# A minibinder against GABA receptor-associated protein-like 1

Let's begin with a leucine on an exposed strand of our target, gamma-aminobutyric acid receptor-associated protein-like 1. It offers a partner both a backbone to pair with and a hydrophobic side chain to lean on, in a site ringed by lysines and arginines.

Here is the target: MKFQYKEDHPFEYRKKEGEKIRKKYPDRVPVIVEKAPKARVPDLDKRKYLVPSDLTVGQFYFLIRKRIHLRPEDALFFFVNNTIPPTSATMGQLYEDNHEEDYFLYVAYSDESVYGKKKALQDRAAGLAGGSFRHV

And here is the starting minibinder: EDEEEVEVPPSQFRRVLRELGGDEEEYEVERIILRRRRVLGERHVIAIVQLEDGDSFVVIVRDNWEELVRQ

Predicted structure:
Amino acid sequence: MKFQYKEDHPFEYRKKEGEKIRKKYPDRVPVIVEKAPKARVPDLDKRKYLVPSDLTVGQFYFLIRKRIHLRPEDALFFFVNNTIPPTSATMGQLYEDNHEEDYFLYVAYSDESVYGKKKALQDRAAGLAGGSFRHV
Amino acid sequence: EDEEEVEVPPSQFRRVLRELGGDEEEYEVERIILRRRRVLGERHVIAIVQLEDGDSFVVIVRDNWEELVRQ
Repeated sequence: MKFQYKEDHPFEYRKKEGEKIRKKYPDRVPVIVEKAPKARVPDLDKRKYLVPSDLTVGQFYFLIRKRIHLRPEDALFFFVNNTIPPTSATMGQLYEDNHEEDYFLYVAYSDESVYGKKKALQDRAAGLAGGSFRHV
Repeated sequence: EDEEEVEVPPSQFRRVLRELGGDEEEYEVERIILRRRRVLGERHVIAIVQLEDGDSFVVIVRDNWEELVRQ
């Protein structure tokens, strides 16, 4: 998955920062939260989060919805390693299972249930009726 | 419903960062905003920490609002 935080900072910088957070806040986990590519939802103005390890994924999901000002009817999905995490898991459990070597957990969010889903291309031919594209 | 927001005065930065579980000496803080939120029946505090270098981070803690906002 693509994250702007990784483009903005070299690995050694991110690792130093993640190690510092984990050392100084052992009951917090450092999380990077960014909008998935092609997602039609607002960006977050802050991407670095220190969350309690016993916070559930569902609670974190609700907090992110409030920060991007979604209406109750608007869809939102989290992705960790291209997978939607279970809402009953704790952020600490999710972190231990999925953190990267820089000691950050990377979470993408989207209005689509498939990570990085592209807008369909307008490639349907107005097709010549019936004749031009006979297939097997 | 239990939406409250307070900007922390600079004289309180050290205390508030300590209450958030941080080490204020590691960060050059410009601004701290505290928000109280109810999340699925539990109250949390969301602290938005703005640094002098333009970077920022968000700390999420369990509700200790009265401790955080006391003068």

All structures here are computed rather than measured, as is every verdict on whether an edit strengthens, weakens or maintains binding.

Our leucine is target L50. The binder's fourth strand runs alongside it, the second and third strands reach the target helix bearing L63 and R67, and the loop after the binder's first helix lies near target K24 and Y25. Each mutant is made from the best design so far and compared with it, and edits always refer to binder residues.

## The strands and their surroundings

We start with I46E and Q50D, both on the third strand, and predicted affinity increases. Binder position 46 trades hydrophobic contact with target L63 for a salt bridge to target R67. Position 50, which only grazed target K46, now forms a salt bridge with it. Acids plausibly suit this basic rim, though we cannot divide the credit between them. Both edits are carried forward.

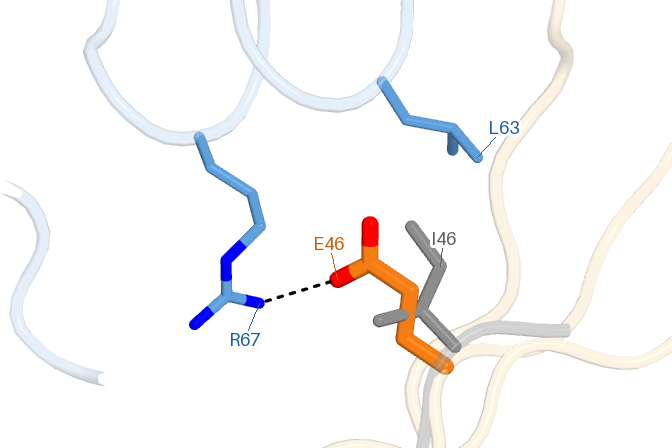
I46E beside target L63 and R67, with the old side chain gray, the new one orange and target residues blue. Only one of the repeated predictions is pictured each time, with dashes for its possible hydrogen bonds; the text follows the consensus of the predictions, so the two can differ.

On the fourth strand, D55Q with S56Q decreases predicted affinity sharply. Beforehand, binder D55 pairs with target K48, despite sitting near the like-charged target E17, and binder S56 rests against target K46. The mutant cannot be placed reliably, so lost charge pairing and crowding at position 56 are only possibilities.

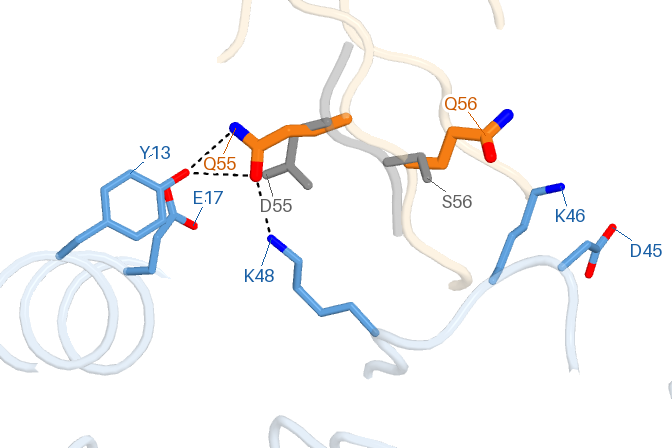
D55Q and S56Q with target Y13, E17, K46 and K48.

With F57L, next along that strand, predicted affinity stays about level. Leucine touches target K48 and L50 just as phenylalanine does, so the aromatic ring seems dispensable, even with some contacts shifting elsewhere. We keep F57.

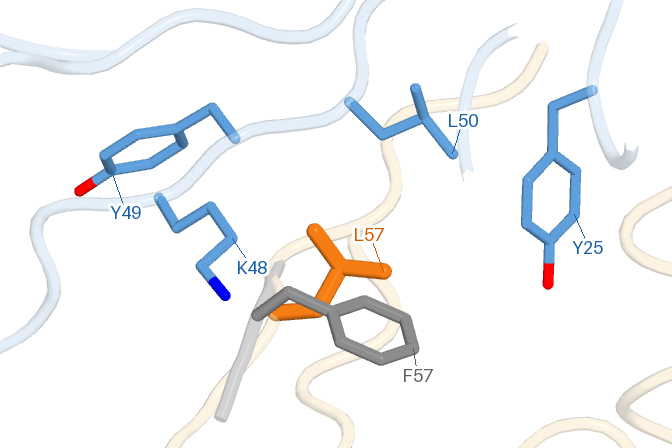
F57L among target Y25, K48, Y49 and L50.

L40P, in the loop between the second and third strands, also leaves predicted affinity essentially unchanged. Leucine lies against target Q59 and F62, while proline retains only F62. The turn apparently accepts a more rigid residue but gains nothing from it, and L40 stays.

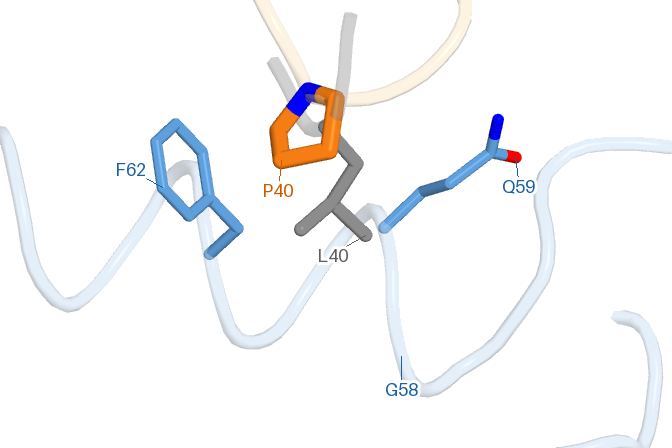
L40P near target G58, Q59 and F62.

Now take E26R, in the loop after the first helix: predicted affinity decreases. The glutamate lies along target K24 and forms a salt bridge with it, whereas the arginine finds no lasting partner. Binder D23 also loses its packing against that lysine. A positive charge is probably unwelcome beside this lysine-rich helix.

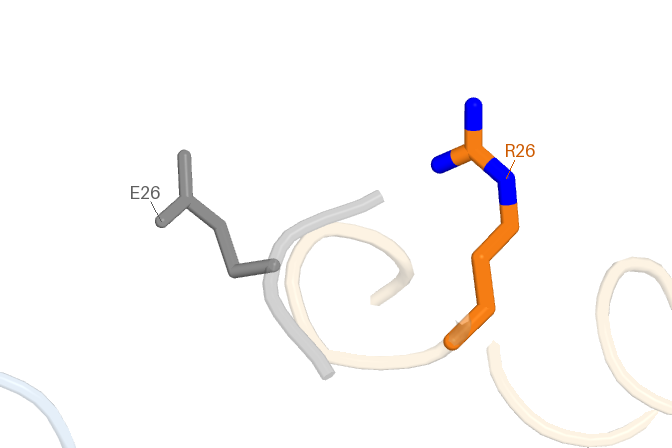
E26R, with the old binder laid onto the new pose.

The third-strand mutant E42Y makes little difference to predicted affinity. A hydrogen bond to target Q59 gives way to ring packing against target L55, Q59 and L63. Meanwhile, binder V39 and L40 lose touch with target Q59, and binder H44 shifts from target L55 to L63. Gains and losses may simply cancel, and we leave this edit behind.

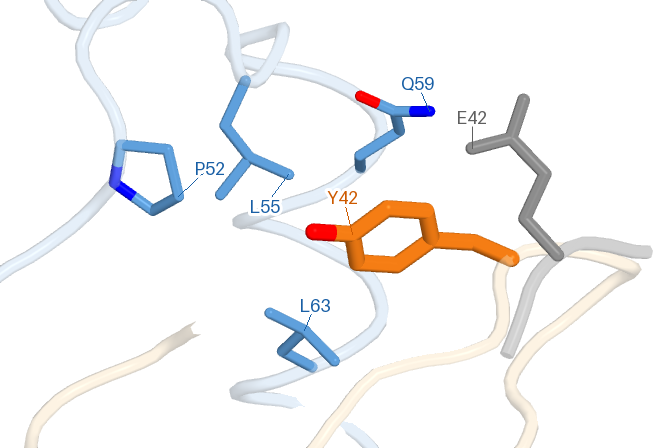
E42Y with target P52, L55, Q59 and L63.

## The paired strand and the loop at position 40

What about V58W, in the middle of the fourth strand? Predicted affinity decreases steeply. The valine makes backbone hydrogen bonds with target K48 and L50 and nestles against target K46 and Y49. With tryptophan, no dependable bound arrangement emerges, perhaps because the large ring cannot fit while the strands stay paired.

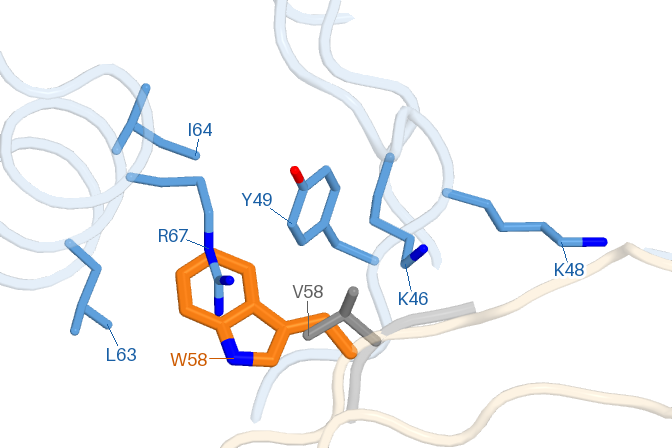
V58W amid target K46, K48, Y49, L63 and R67.

V58M, at the same position, likewise brings a large decrease in predicted affinity. Here the backbone pairing survives, and methionine still touches target Y49. But it exchanges target K46 for R67, and binder E46 stops packing against that arginine. Together, these mutants suggest that the spot suits a compact, beta-branched side chain, the kind that also favors strand geometry.

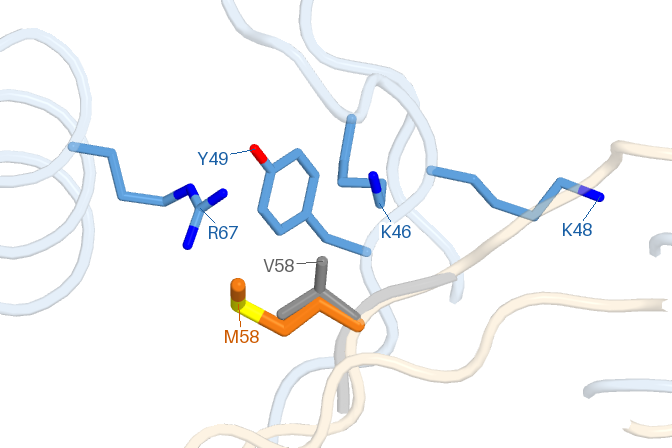
V58M with target K46, K48, Y49 and R67.

Combining the loop edit L40I with the fourth-strand edit S56W greatly decreases predicted affinity. The original residues touch target Q59 and F62, and target K46, respectively, while the mutant's placement is too uncertain to read. Since position 40 tolerates proline, suspicion falls on the bulky tryptophan, although neither edit is tested alone.

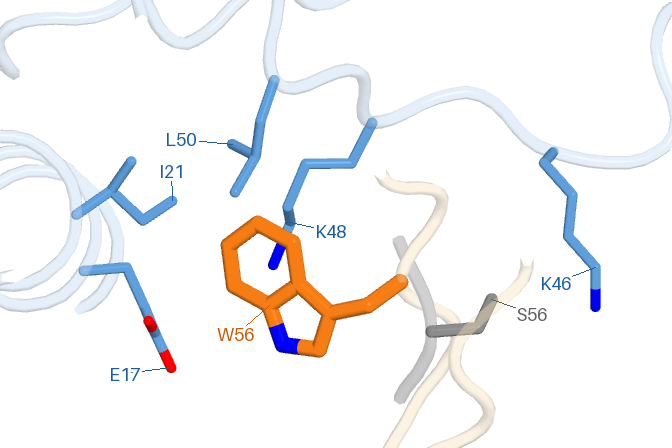
S56W, laid onto the earlier design's pose, with target E17, I21, K46, K48 and L50.

## The flanks of the site

Just past the first helix, G21S holds predicted affinity about steady. Glycine only skims target K24 and Y25, and serine makes fuller contact with Y25. A new contact need not bring a benefit, and the glycine stays.

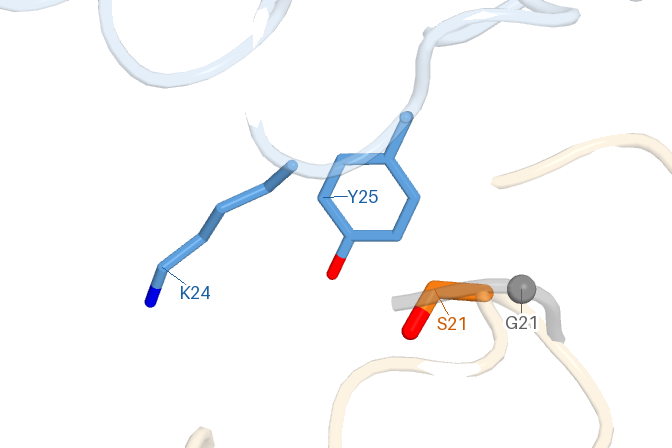
G21S beside target K24 and Y25.

Next come R38M on the second strand and D50E on the third, with no appreciable change in predicted affinity. Either residue at position 38 hardly reaches target F62 and K66, and either acid at position 50 pairs with target K46. Charge may matter more than length there. Neither edit is kept.

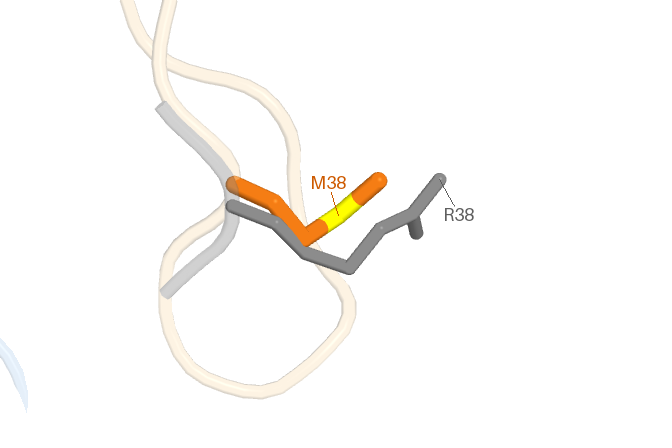
R38M, with no target residue close enough to draw.

Back in the loop after the first helix, G22L produces a large increase in predicted affinity. Where glycine scarcely meets target K24 and Y25, leucine settles against Y25, and neighboring binder D23 gains a backbone hydrogen bond to that tyrosine. Across the site, binder R37 now contacts target K66, and binder E46 contacts target L63, although binder I60 loses a hydrogen bond to target R28. Leucine probably covers aromatic surface while steadying a flexible loop. This becomes the best design so far.

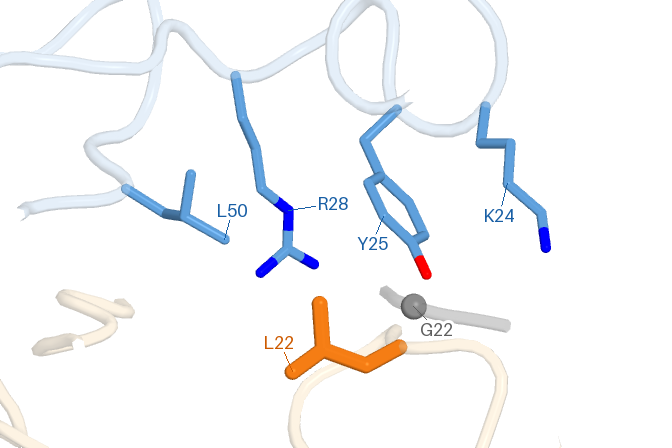
G22L with target K24, Y25, R28 and L50.

## The sheet's face and the first helix

When we make I48S on the third strand, predicted affinity increases. Serine keeps isoleucine's contact with target K46 and adds a hydrogen bond to target R67. A small hydroxyl group plausibly suits these charged neighbors better than a hydrocarbon does. The surroundings adjust too: binder R38 gains a backbone hydrogen bond to target K66, and binder V58 reaches target R67, while binder F57 and V59 let go of target L50. We carry S48 forward.

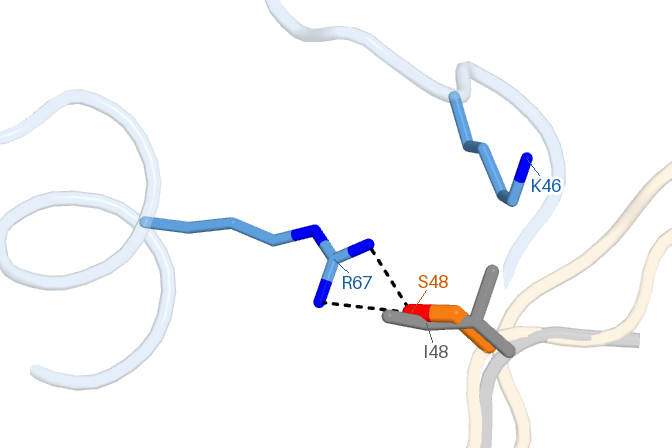
I48S with target K46 and R67.

The mutant joining R37F on the second strand with V49A on the third shows a decrease in predicted affinity. Arginine lies against target L63 and K66, despite the nearby positive charge of target R67. Phenylalanine keeps only L63, and binder R38 loses its backbone hydrogen bond. Position 49 remains at the fringe of target K46, but alanine could weaken the binder's own sheet, so either edit may contribute.

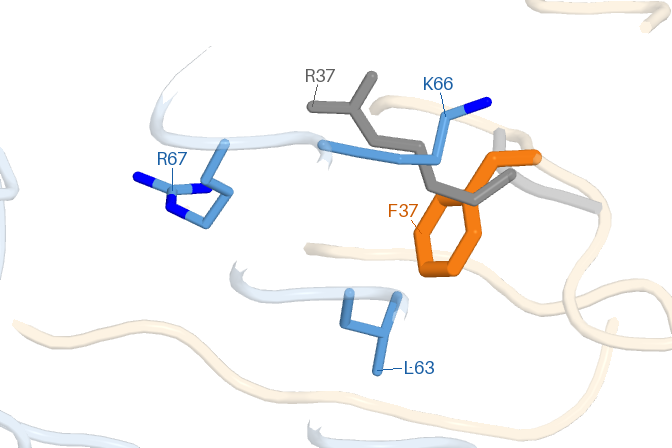
R37F near target L63, K66 and R67.

With V49I alone, predicted affinity is much the same. Both side chains are hydrophobic and beta-branched, and neither does more than brush target K46, which may explain the indifference. We retain valine.

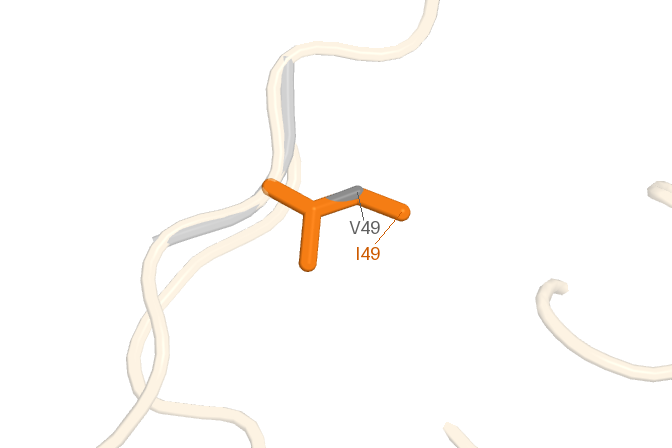
V49I, with no target residue near enough to show.

L20K on the first helix, together with S56D on the fourth strand, decreases predicted affinity severely. Beforehand, binder L20 makes a backbone hydrogen bond to target R28, and binder S56 sits against target K46. Afterward, we have no trustworthy structure of the complex. Lysine might repel target R28, or position 56 might need a very small residue, but the contacts cannot settle it.

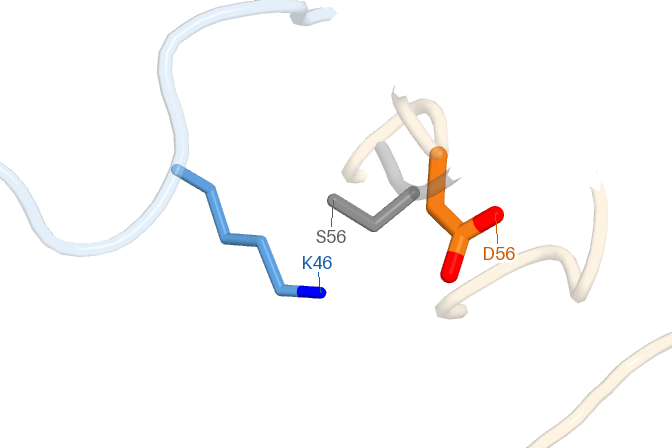
S56D beside target K46.

## The whole interface

The best design overall carries G22L, I46E, I48S and Q50D. Its predicted affinity is far higher than the starting design's, and its interface is modelled with confidence.

Here is its sequence: EDEEEVEVPPSQFRRVLRELGLDEEEYEVERIILRRRRVLGERHVEASVDLEDGDSFVVIVRDNWEELVRQ

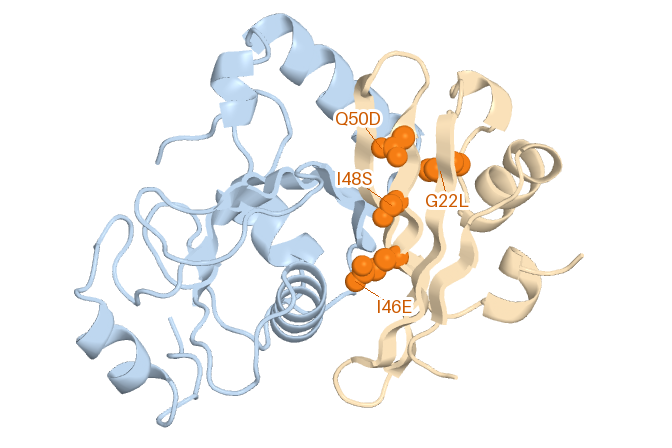
The final complex, with the target pale blue, the binder pale orange and side chains that differ from the start as orange spheres.

So what does this target want? The predictions favor a binder strand paired with target K48 and L50, with a compact valine at binder position 58. Binder I60 and V39 cover the hydrophobic surface around target L63, though neither is varied here. On one flank, the predictions favor a hydrophobic side chain, here leucine, at binder position 22 against target Y25.

Around the basic rim, they favor acidic and small polar partners: acids at binder positions 46 and 50, introduced together, for target R67 and K46, serine at binder position 48, and glutamate at binder position 26 for target K24. Binder positions 21, 40, 42 and 57 allow some latitude.

They disfavor long or bulky side chains at binder position 58 and a positive charge at position 26. Keeping binder S56 also looks prudent: every mutant that replaces it has much lower predicted affinity, although each carries a second edit. Binder L20, R37 and D55 deserve similar caution, on thinner evidence.